Stepwise mutation of a nanobody against a GGDEF domain-containing protein from Klebsiella pneumoniae

The target was a GGDEF domain-containing protein from Klebsiella pneumoniae, and the binder was a nanobody.

Target sequence, numbered sequentially from its first residue: LMTDESLRKAKKKKNTFCVLIIDLDNFKPINDNFGHSEGNEVLCNFADMLEDLSSSKSVVARLGGDEFGVLLPESTYKEAEEFLHKLRAGITSYNLNSQKKYNIDFSAGIIEYDEKIHTECSAIMQDADERMYEIKKGKR

Starting nanobody sequence, numbered the same way: EVQLVESGGGLVQAGGSLRLFCAASGFTFSDYLMAWLRQAPGKRREWVALIMDDGYTFYADSVKDRFTISRDNAKNTVSLQMNSLKPEDTAIYFCARQDGFVSNLWGQGTQVTVSS

The two are predicted to dock like this:
């Protein structure tokens, strides 16, 4: 879980960092068509992928049902994009090797810390949520 | 309509090289991540290489440093250069694209046979 303490530690002057807000696409249809046990397996597998990609300094948190947050300390926007590239590759290889009748996919928002805009931890999370909403809306 | 067609397979001696091609049609090729997978007789299909729409590449450990995936968006092709081939690389090779929530798009496959 991302906490105020984790975000405060990442806000050190002269350090940039990124927050990722990640949401599983079509999670409700997985539950509805294949059951909640299958949906829980998807959540666990996705969390494992996020943790496998993360360093010991990163924070991975489940924010709710099918939403995840990743704090990437000391990172630029470009490095956050590289994280998402690796996540995309991992999910695609899983889907193409899978015996499942569905593909897993995700939507993500990236917020690079900007001292002038993100004066409070809540502003960072709100910005990330707004970015996520726009990305998910464009996919639907 | 929407198709993936593989070519370039064949019989090759161990240590040799082959280049596979996949021709894509019927969709906006440049928007998609493309993949090569393979399936040996009696074994599960396994991924080999992926190339993102922006050119980033990823490889399975078993082929890293020997195989190179590339794409030509002007010609709607993805290719797989396979060097230092081993008998263990013998398989049917498939070009693939993820096609949405419930399906994936596959080619017919091309046979690669590596003799010792």

Every structure described here was computed, and every verdict on binding was derived from those predicted structures; nothing was measured.

Step 1 tested Leu33→Phe in the first binding loop (CDR1) of the nanobody. The mutation was predicted to be a large loss for binding, and the parent, here the starting design, was kept. In the parent, Leu33 packed against the target's Thr92. The variant gave no reliable model of the complex, so its new contacts could not be read. Phenylalanine is bulkier than leucine, and the extra size was probably hard to fit at this position.

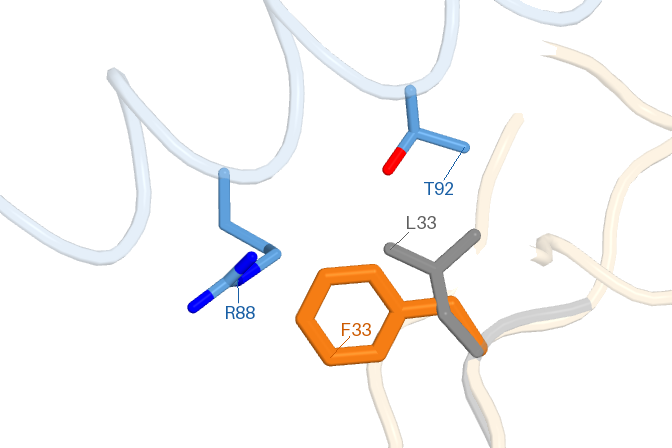
Close-up of Leu33→Phe, with the variant laid onto the parent's pose, near target residues Arg88 and Thr92; the old side chain is gray, the new one orange and the target's residues blue. Dashes in these pictures mark polar contacts in a single prediction; the description keeps to bonds found in a majority of the models.

Step 2 combined Gly100→Leu and Val102→Ile, both in the third binding loop (CDR3). With this pair engineered into the binder, the target was expected to find it a much looser partner, so the parent stood. Gly100 had used its backbone to hydrogen-bond the target's Asn103, while Val102 made only slight contact with Lys101 and Tyr102. The variant's placement was too uncertain to show what replaced these contacts. Glycine has no side chain beyond a hydrogen, so the bulk added at position 100 was a plausible cause, but the pair was not separated.

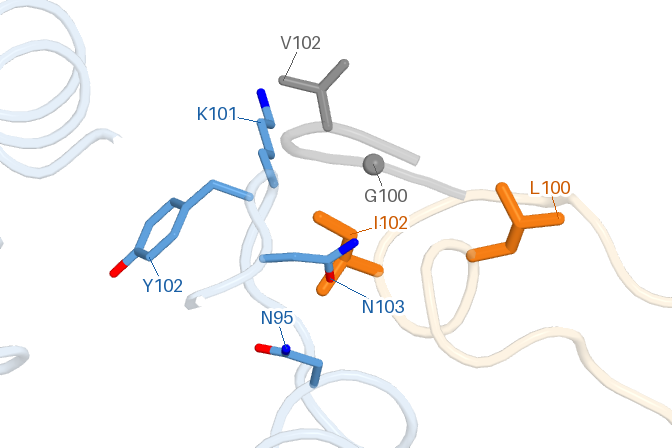
Close-up of Gly100→Leu and Val102→Ile, with the variant laid onto the parent's pose, near target residues Asn95, Lys101, Tyr102 and Asn103.

Step 3 tested Phe101→Leu, also in CDR3. The complex carrying it was predicted to be looser than with the parent, which was retained. Phe101 had packed on the target's Asn26, Pro29, Ile30 and Tyr102, and its backbone had hydrogen-bonded the backbone of Asn103. Leucine stays hydrophobic but lacks the aromatic ring. No trustworthy arrangement emerged for the variant, so which of these contacts suffered remained unknown.

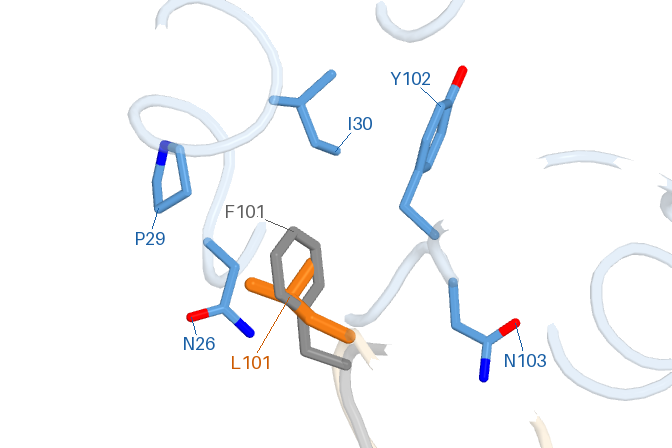
Close-up of Phe101→Leu near target residues Asn26, Pro29, Ile30, Tyr102 and Asn103.

Step 4 joined Asp54→Val in the second binding loop (CDR2) to Ser103→Ile in CDR3. The outlook for this variant was plain: it was predicted to bind the target far worse, and neither mutation was carried forward. In the parent, Asp54 hydrogen-bonded the target's His85, and the backbone of Ser103 hydrogen-bonded Asn103. The new complex could not be modelled with confidence. Valine's side chain cannot form a hydrogen bond, so losing the link to His85 probably contributed, though the share of each mutation was not resolved.

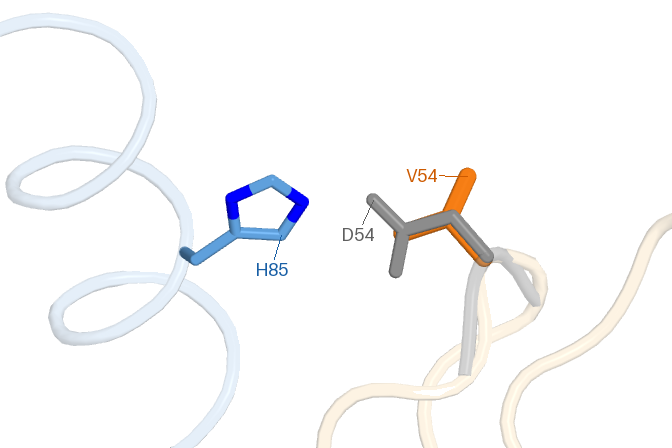
Close-up of Asp54→Val, with the variant laid onto the parent's pose, near target residue His85.

Step 5 paired Phe58→His in CDR2 with Phe101→Ser in CDR3. Together they were predicted to be binding-neutral, and the parent was left as it was. Phe58 had packed on the target's His85, Lys86 and Ala89; His58 kept only Ala89. Ser101 gave up the broad packing of Phe101 for a hydrogen bond to Asn26. Nearby, Gln98 lost its hydrogen bond to Asn95 and its packing on Asn103, and a backbone hydrogen bond to Asn103 passed from Ser103 to Val102. On contacts alone a loss might have been expected, so the even result was not explained.

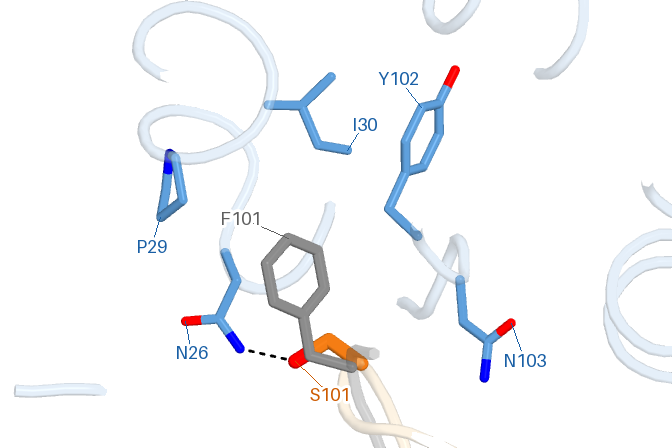
Close-up of Phe101→Ser near target residues Asn26, Pro29, Ile30, Tyr102 and Asn103.

Step 6 combined Phe58→Tyr in CDR2 with Ser103→Thr in CDR3. With both in place, the target was expected to find the nanobody a much looser partner, and the parent remained. The positions affected were again the one packing on His85, Lys86 and Ala89 and the one whose backbone hydrogen-bonded Asn103. Both substitutions are modest: one adds a hydroxyl, the other a methyl group. The variant yielded no dependable pose, and the size of the predicted drop went unexplained.

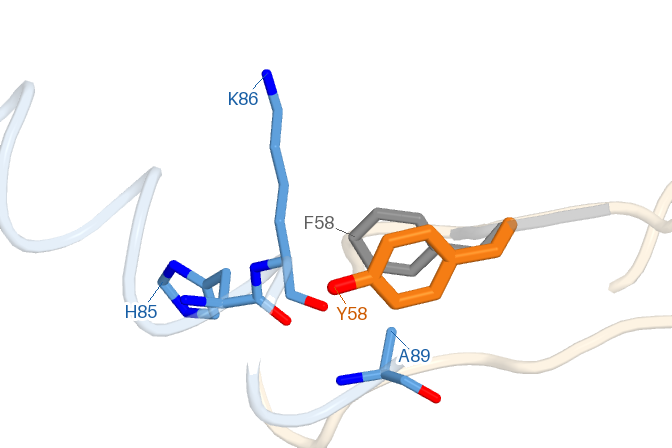
Close-up of Phe58→Tyr, with the variant laid onto the parent's pose, near target residues His85, Lys86 and Ala89.

Step 7 joined Leu50→Gln in CDR2 to Asn104→Leu in CDR3. The complex with this variant was predicted to be far looser than with the parent, which was kept. Leu50 had packed on the target's Ala89 and Thr92, while Asn104 had packed on Leu96 and hydrogen-bonded Asn103. The pair exchanged a greasy side chain for a polar one at position 50 and did the reverse at 104, which probably suited neither set of contacts. The model was too unsure to confirm this or to divide the blame.

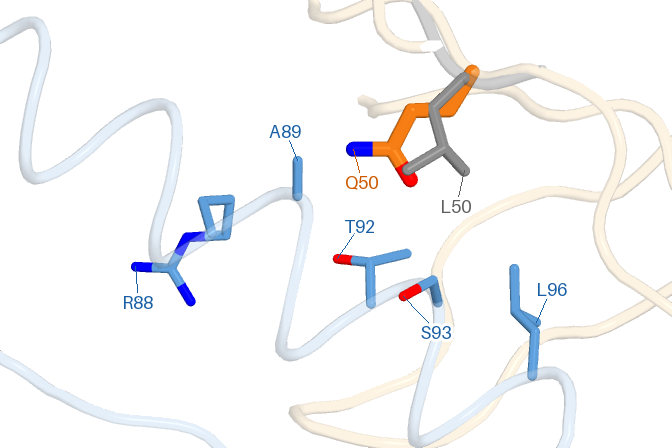
Close-up of Leu50→Gln, with the variant laid onto the parent's pose, near target residues Arg88, Ala89, Thr92, Ser93 and Leu96.

Step 8 combined Leu33→His in CDR1 with Met52→Thr in CDR2. This variant was predicted to bind the target far worse, and the parent did not change. Leu33 had packed on the target's Thr92, and Met52 on His85 and Arg88. Both replacements are more polar than the residues they displaced, and Thr52 is also shorter, so hydrophobic packing was probably lost. That remained an inference, since the complex was not confidently placed and the mutations were made together.

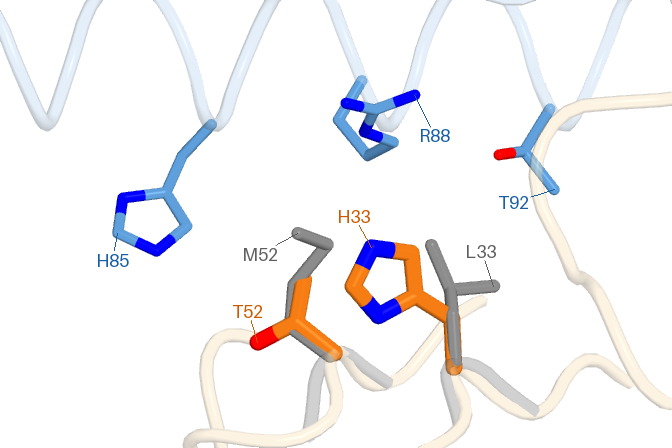
Close-up of Leu33→His and Met52→Thr, with the variant laid onto the parent's pose, near target residues His85, Arg88 and Thr92.

Step 9 paired Gly100→Leu with Phe101→Trp, neighbors in CDR3. The pair was predicted to be a large loss for binding and was set aside. In the parent, Gly100 reached Asn103 through its backbone, and Phe101 packed on Asn26, Pro29, Ile30 and Tyr102. Both mutations add bulk, and this part of the loop probably had little room for it. No firm pose was available to show which addition mattered more.

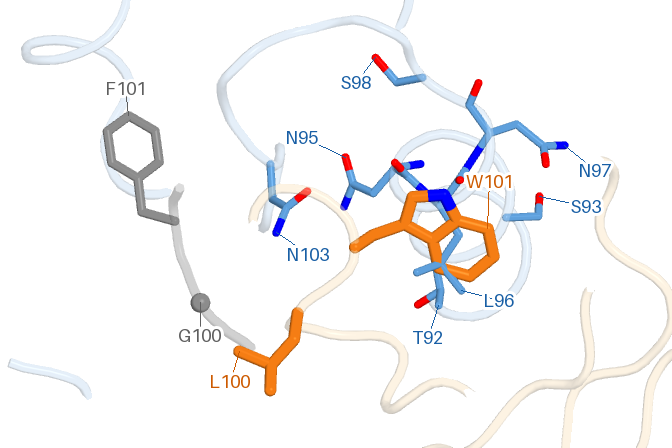
Close-up of Gly100→Leu and Phe101→Trp, with the variant laid onto the parent's pose, near target residues Thr92, Ser93, Asn95, Leu96, Asn97, Ser98 and Asn103.

Step 10 tested Leu50→Tyr in CDR2. With this mutation the target was expected to find the binder a looser partner, and Leu50 was retained. Its packing on the target's Ala89 and Thr92 was the contact at stake. Tyrosine is larger than leucine and carries a polar hydroxyl, either of which may have disturbed a compact hydrophobic contact. The modelled complex was too uncertain to show where the new ring went.

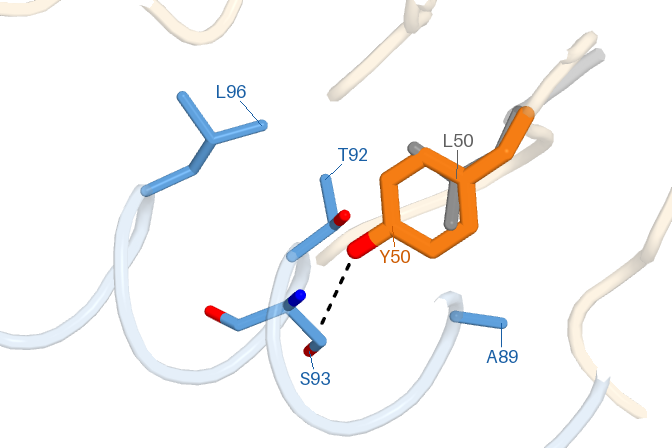
Close-up of Leu50→Tyr near target residues Ala89, Thr92, Ser93 and Leu96.

Step 11 combined Phe58→Leu in CDR2 with Ser103→Leu in CDR3. The resulting complex was predicted to be much looser than with the parent, so neither mutation was kept. Phe58 had covered the target's His85, Lys86 and Ala89, and Ser103 had contributed its backbone hydrogen bond to Asn103. Leucine is smaller than phenylalanine at 58 and much greasier than serine at 103. With no reliable pose, the contacts could not say which change did the damage.

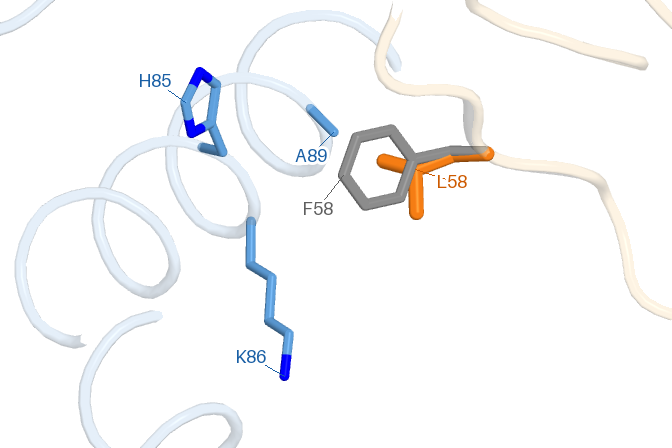
Close-up of Phe58→Leu, with the variant laid onto the parent's pose, near target residues His85, Lys86 and Ala89.

Step 12 paired Phe58→Arg in CDR2 with Val102→Thr in CDR3. This variant was predicted to bind the target better, and both mutations were carried into a new parent. Arg58 gave up Phe58's packing on His85 and Lys86, kept Ala89, and added packing on Gly90 and a hydrogen bond to the target's Ser93. Thr102, like Val102, only grazed Lys101 and Tyr102. Around them, Arg44 gained packing on Gln99, Trp47 on Leu96 and Leu50 on Ser93, while Asn104 lost Leu96. Arginine's polar, hydrogen-bonding side chain probably helped beside Ser93, but the two mutations were not tested apart.

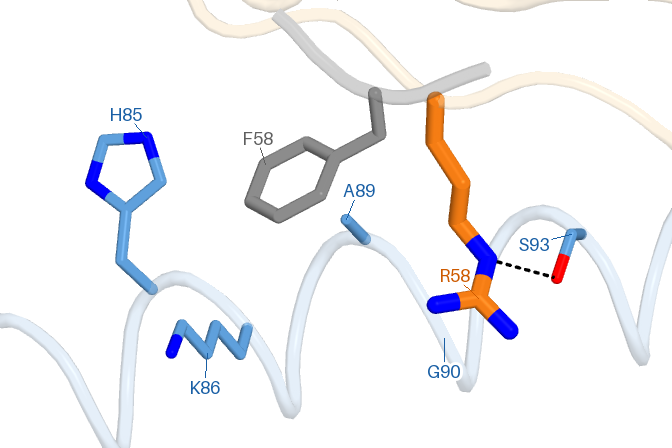
Close-up of Phe58→Arg near target residues His85, Lys86, Ala89, Gly90 and Ser93.

Step 13 tested Leu33→Ile in CDR1 of the new parent. The mutation was predicted to be a gain for binding and was carried forward. Leu33 had packed on the target's Thr92; Ile33 kept that contact and also packed on Arg88. Isoleucine matches leucine in size and hydrophobic character, so it probably preserved the fit while adding a neighbor. Being a single change, it could be credited with the predicted improvement.

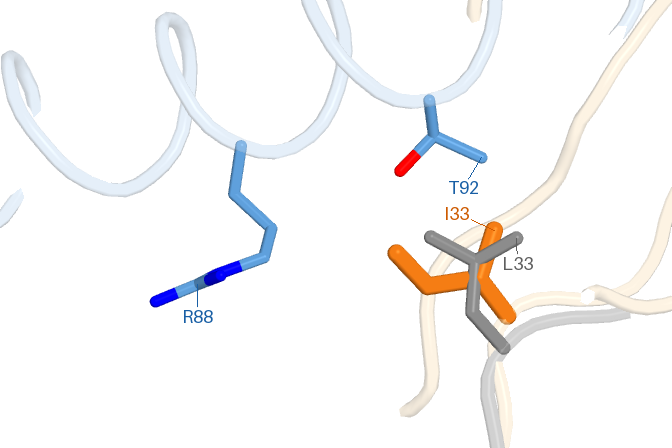
Close-up of Leu33→Ile near target residues Arg88 and Thr92.

Step 14 combined Gln98→Asn with Thr102→Val in CDR3. With the pair installed, the target was expected to find the nanobody a looser partner, and the parent stayed. Gln98 had hydrogen-bonded Asn95 and packed on Asn95 and Asn103; the shorter Asn98 packed on Thr92 instead. Val102 gained a backbone hydrogen bond to Asn103, but Ser103 lost its own, and Phe101 lost Ile30 and Tyr102. The reduced contact across the loop probably outweighed the gains, with no way to assign the loss to one mutation.

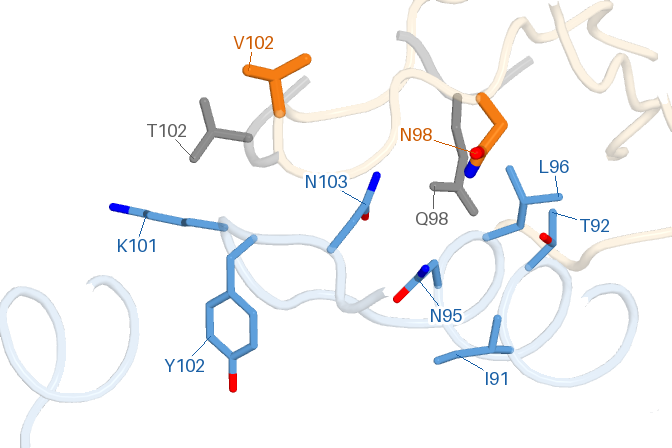
Close-up of Gln98→Asn and Thr102→Val near target residues Ile91, Thr92, Asn95, Leu96, Lys101, Tyr102 and Asn103.

Step 15 paired Phe101→Arg with Ser103→Val in CDR3. The complex was predicted to be far looser than with the parent, and the pair was dropped. Arg101 exchanged the packing of Phe101 and its backbone bond to Asn103 for a salt bridge with the target's Asp25. Val103 held no steady contact. Gln98 moved from Asn95 to Thr92, and Tyr56 lost its packing on His85. One pairing of opposite charges apparently did not repay these losses.

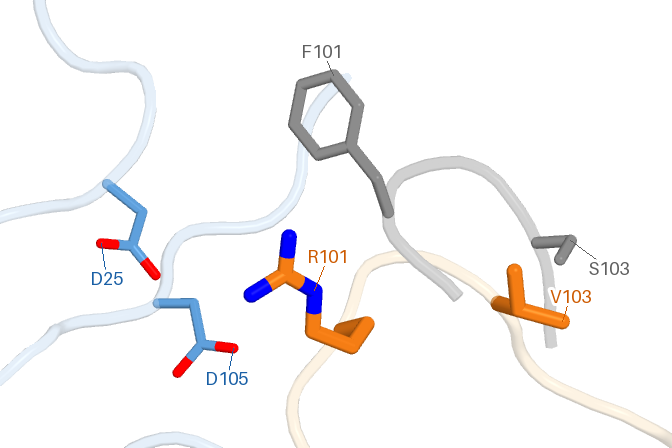
Close-up of Phe101→Arg and Ser103→Val, with the old binder laid onto the new pose, near target residues Asp25 and Asp105.

Step 16 combined Arg58→Tyr in CDR2 with Phe101→Leu in CDR3. This variant was predicted to bind the target worse, so Arg58 and Phe101 remained. Tyr58 packed on His85, Lys86 and Ala89 and hydrogen-bonded His85, but Arg58's hydrogen bond to Ser93 and packing on Gly90 were gone. Leu101 kept Asn26 and the backbone bond to Asn103 while losing Pro29, Ile30 and Tyr102. Asn104 gained a hydrogen bond to the backbone of Asn95, yet Ile33 lost Thr92, Trp47 lost Leu96 and Tyr56 lost Ala89. The smaller, non-aromatic Leu101 probably accounted for the reduced packing around it, though not necessarily for the whole result.

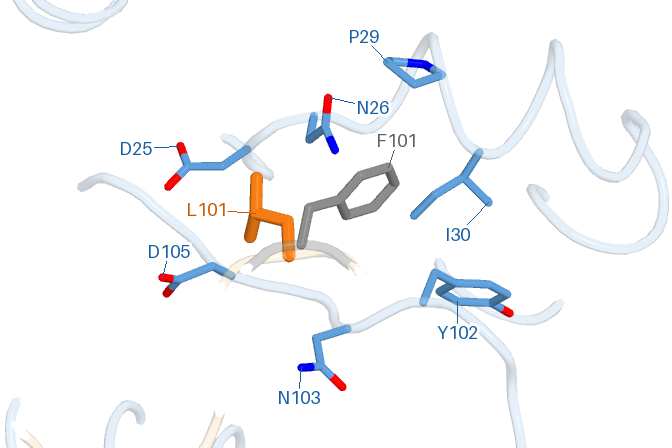
Close-up of Phe101→Leu near target residues Asp25, Asn26, Pro29, Ile30, Tyr102, Asn103 and Asp105.

Step 17 paired Phe101→Arg with Thr102→Val in CDR3. Together they were predicted to be a loss for binding, and the parent was unchanged. Arg101 found no steady contact in place of Phe101's packing and backbone bond, and Val102 only brushed Asn103. Gln98 left Asn95 for Thr92, and Gly100 lost its backbone hydrogen bond to Asn103. A long, charged side chain without a partner probably offered little in exchange for the lost ring.

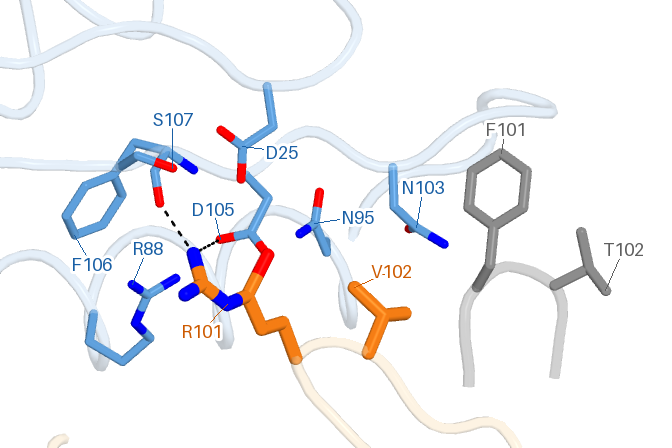
Close-up of Phe101→Arg and Thr102→Val, with the old binder laid onto the new pose, near target residues Asp25, Arg88, Asn95, Asn103, Asp105, Phe106 and Ser107.

Step 18 combined Gln98→Asn with Phe101→Arg in CDR3. With both present, the target was expected to find the nanobody a tighter partner, and the pair was carried forward. The binder shifted on the target. Asn98 exchanged its contacts with Asn95 and Asn103 for packing on Thr92. Arg101 formed a salt bridge with Asp105, hydrogen-bonded the backbone of Phe106 and packed on Arg88, despite the like charge there. Gly100's backbone bond moved from Asn103 to Arg88, and Thr102 gained packing on Asn103, while Ile33 lost Arg88 and Tyr56 lost His85. The opposite charge of Asp105 probably helped to hold Arg101, but the mutations were not separated.

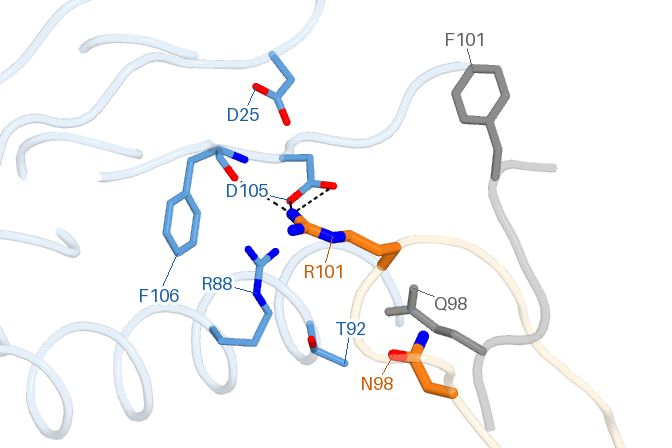
Close-up of Gln98→Asn and Phe101→Arg, with the old binder laid onto the new pose, near target residues Asp25, Arg88, Thr92, Asp105 and Phe106.

The best design overall was the product of step 18, carrying Leu33→Ile, Phe58→Arg, Gln98→Asn, Phe101→Arg and Val102→Thr. It was predicted to bind much better than the starting nanobody, with moderate confidence in its modelled interface.

Sequence of the best design: EVQLVESGGGLVQAGGSLRLFCAASGFTFSDYIMAWLRQAPGKRREWVALIMDDGYTRYADSVKDRFTISRDNAKNTVSLQMNSLKPEDTAIYFCARNDGRTSNLWGQGTQVTVSS

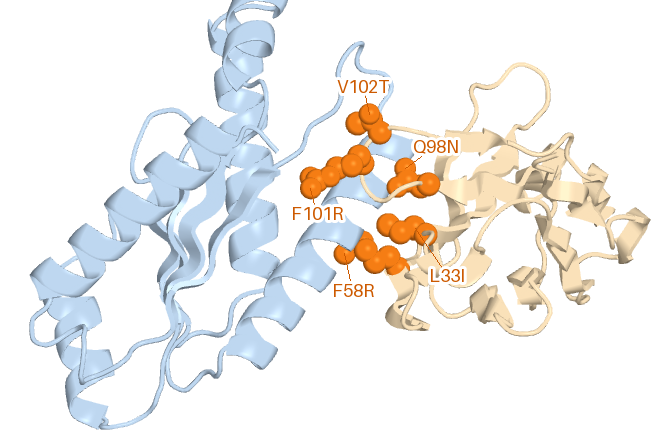
The whole final complex, with the target in pale blue, the binder in pale orange and the side chains that differ from the start shown as orange spheres.

Taken together, the predictions favored a binder that lays compact hydrophobic side chains along the target's stretch from His85 to Asn97 and places polar or charged groups where a partner is available. At position 33, isoleucine was the clear preference: phenylalanine alone was much worse, and histidine failed in a pair. At position 50, leucine was best kept, since tyrosine alone was worse and glutamine failed in company. Met52 and Asp54 were also worth keeping, the latter for its hydrogen bond to His85, although each was challenged only once and within a pair. Trp47, Tyr56 and Trp106 supplied further contacts but were never varied.

At position 58, arginine was favored for its reach to Ser93 and Gly90. Tyrosine and leucine appeared only in losing pairs, and histidine in a neutral one. Position 101 depended on its surroundings: arginine was favored alongside Asn98, where it met Asp105, but not in the two other pairs that carried it. Leucine there was worse even alone. Asn98 likewise gained only with Arg101, so the two are best treated as a unit. Thr102 belonged to the best design, but its own effect was never isolated.

The predictions advised against bulk at Gly100, where leucine was much worse in both pairs tried, and against replacing Ser103, where isoleucine, threonine, leucine and valine all accompanied large losses. Those warnings keep some doubt, because every such variant carried a second mutation. The broader lesson was that a new charge needs an opposite charge within reach, and that even a salt bridge may not make up for contacts lost around it.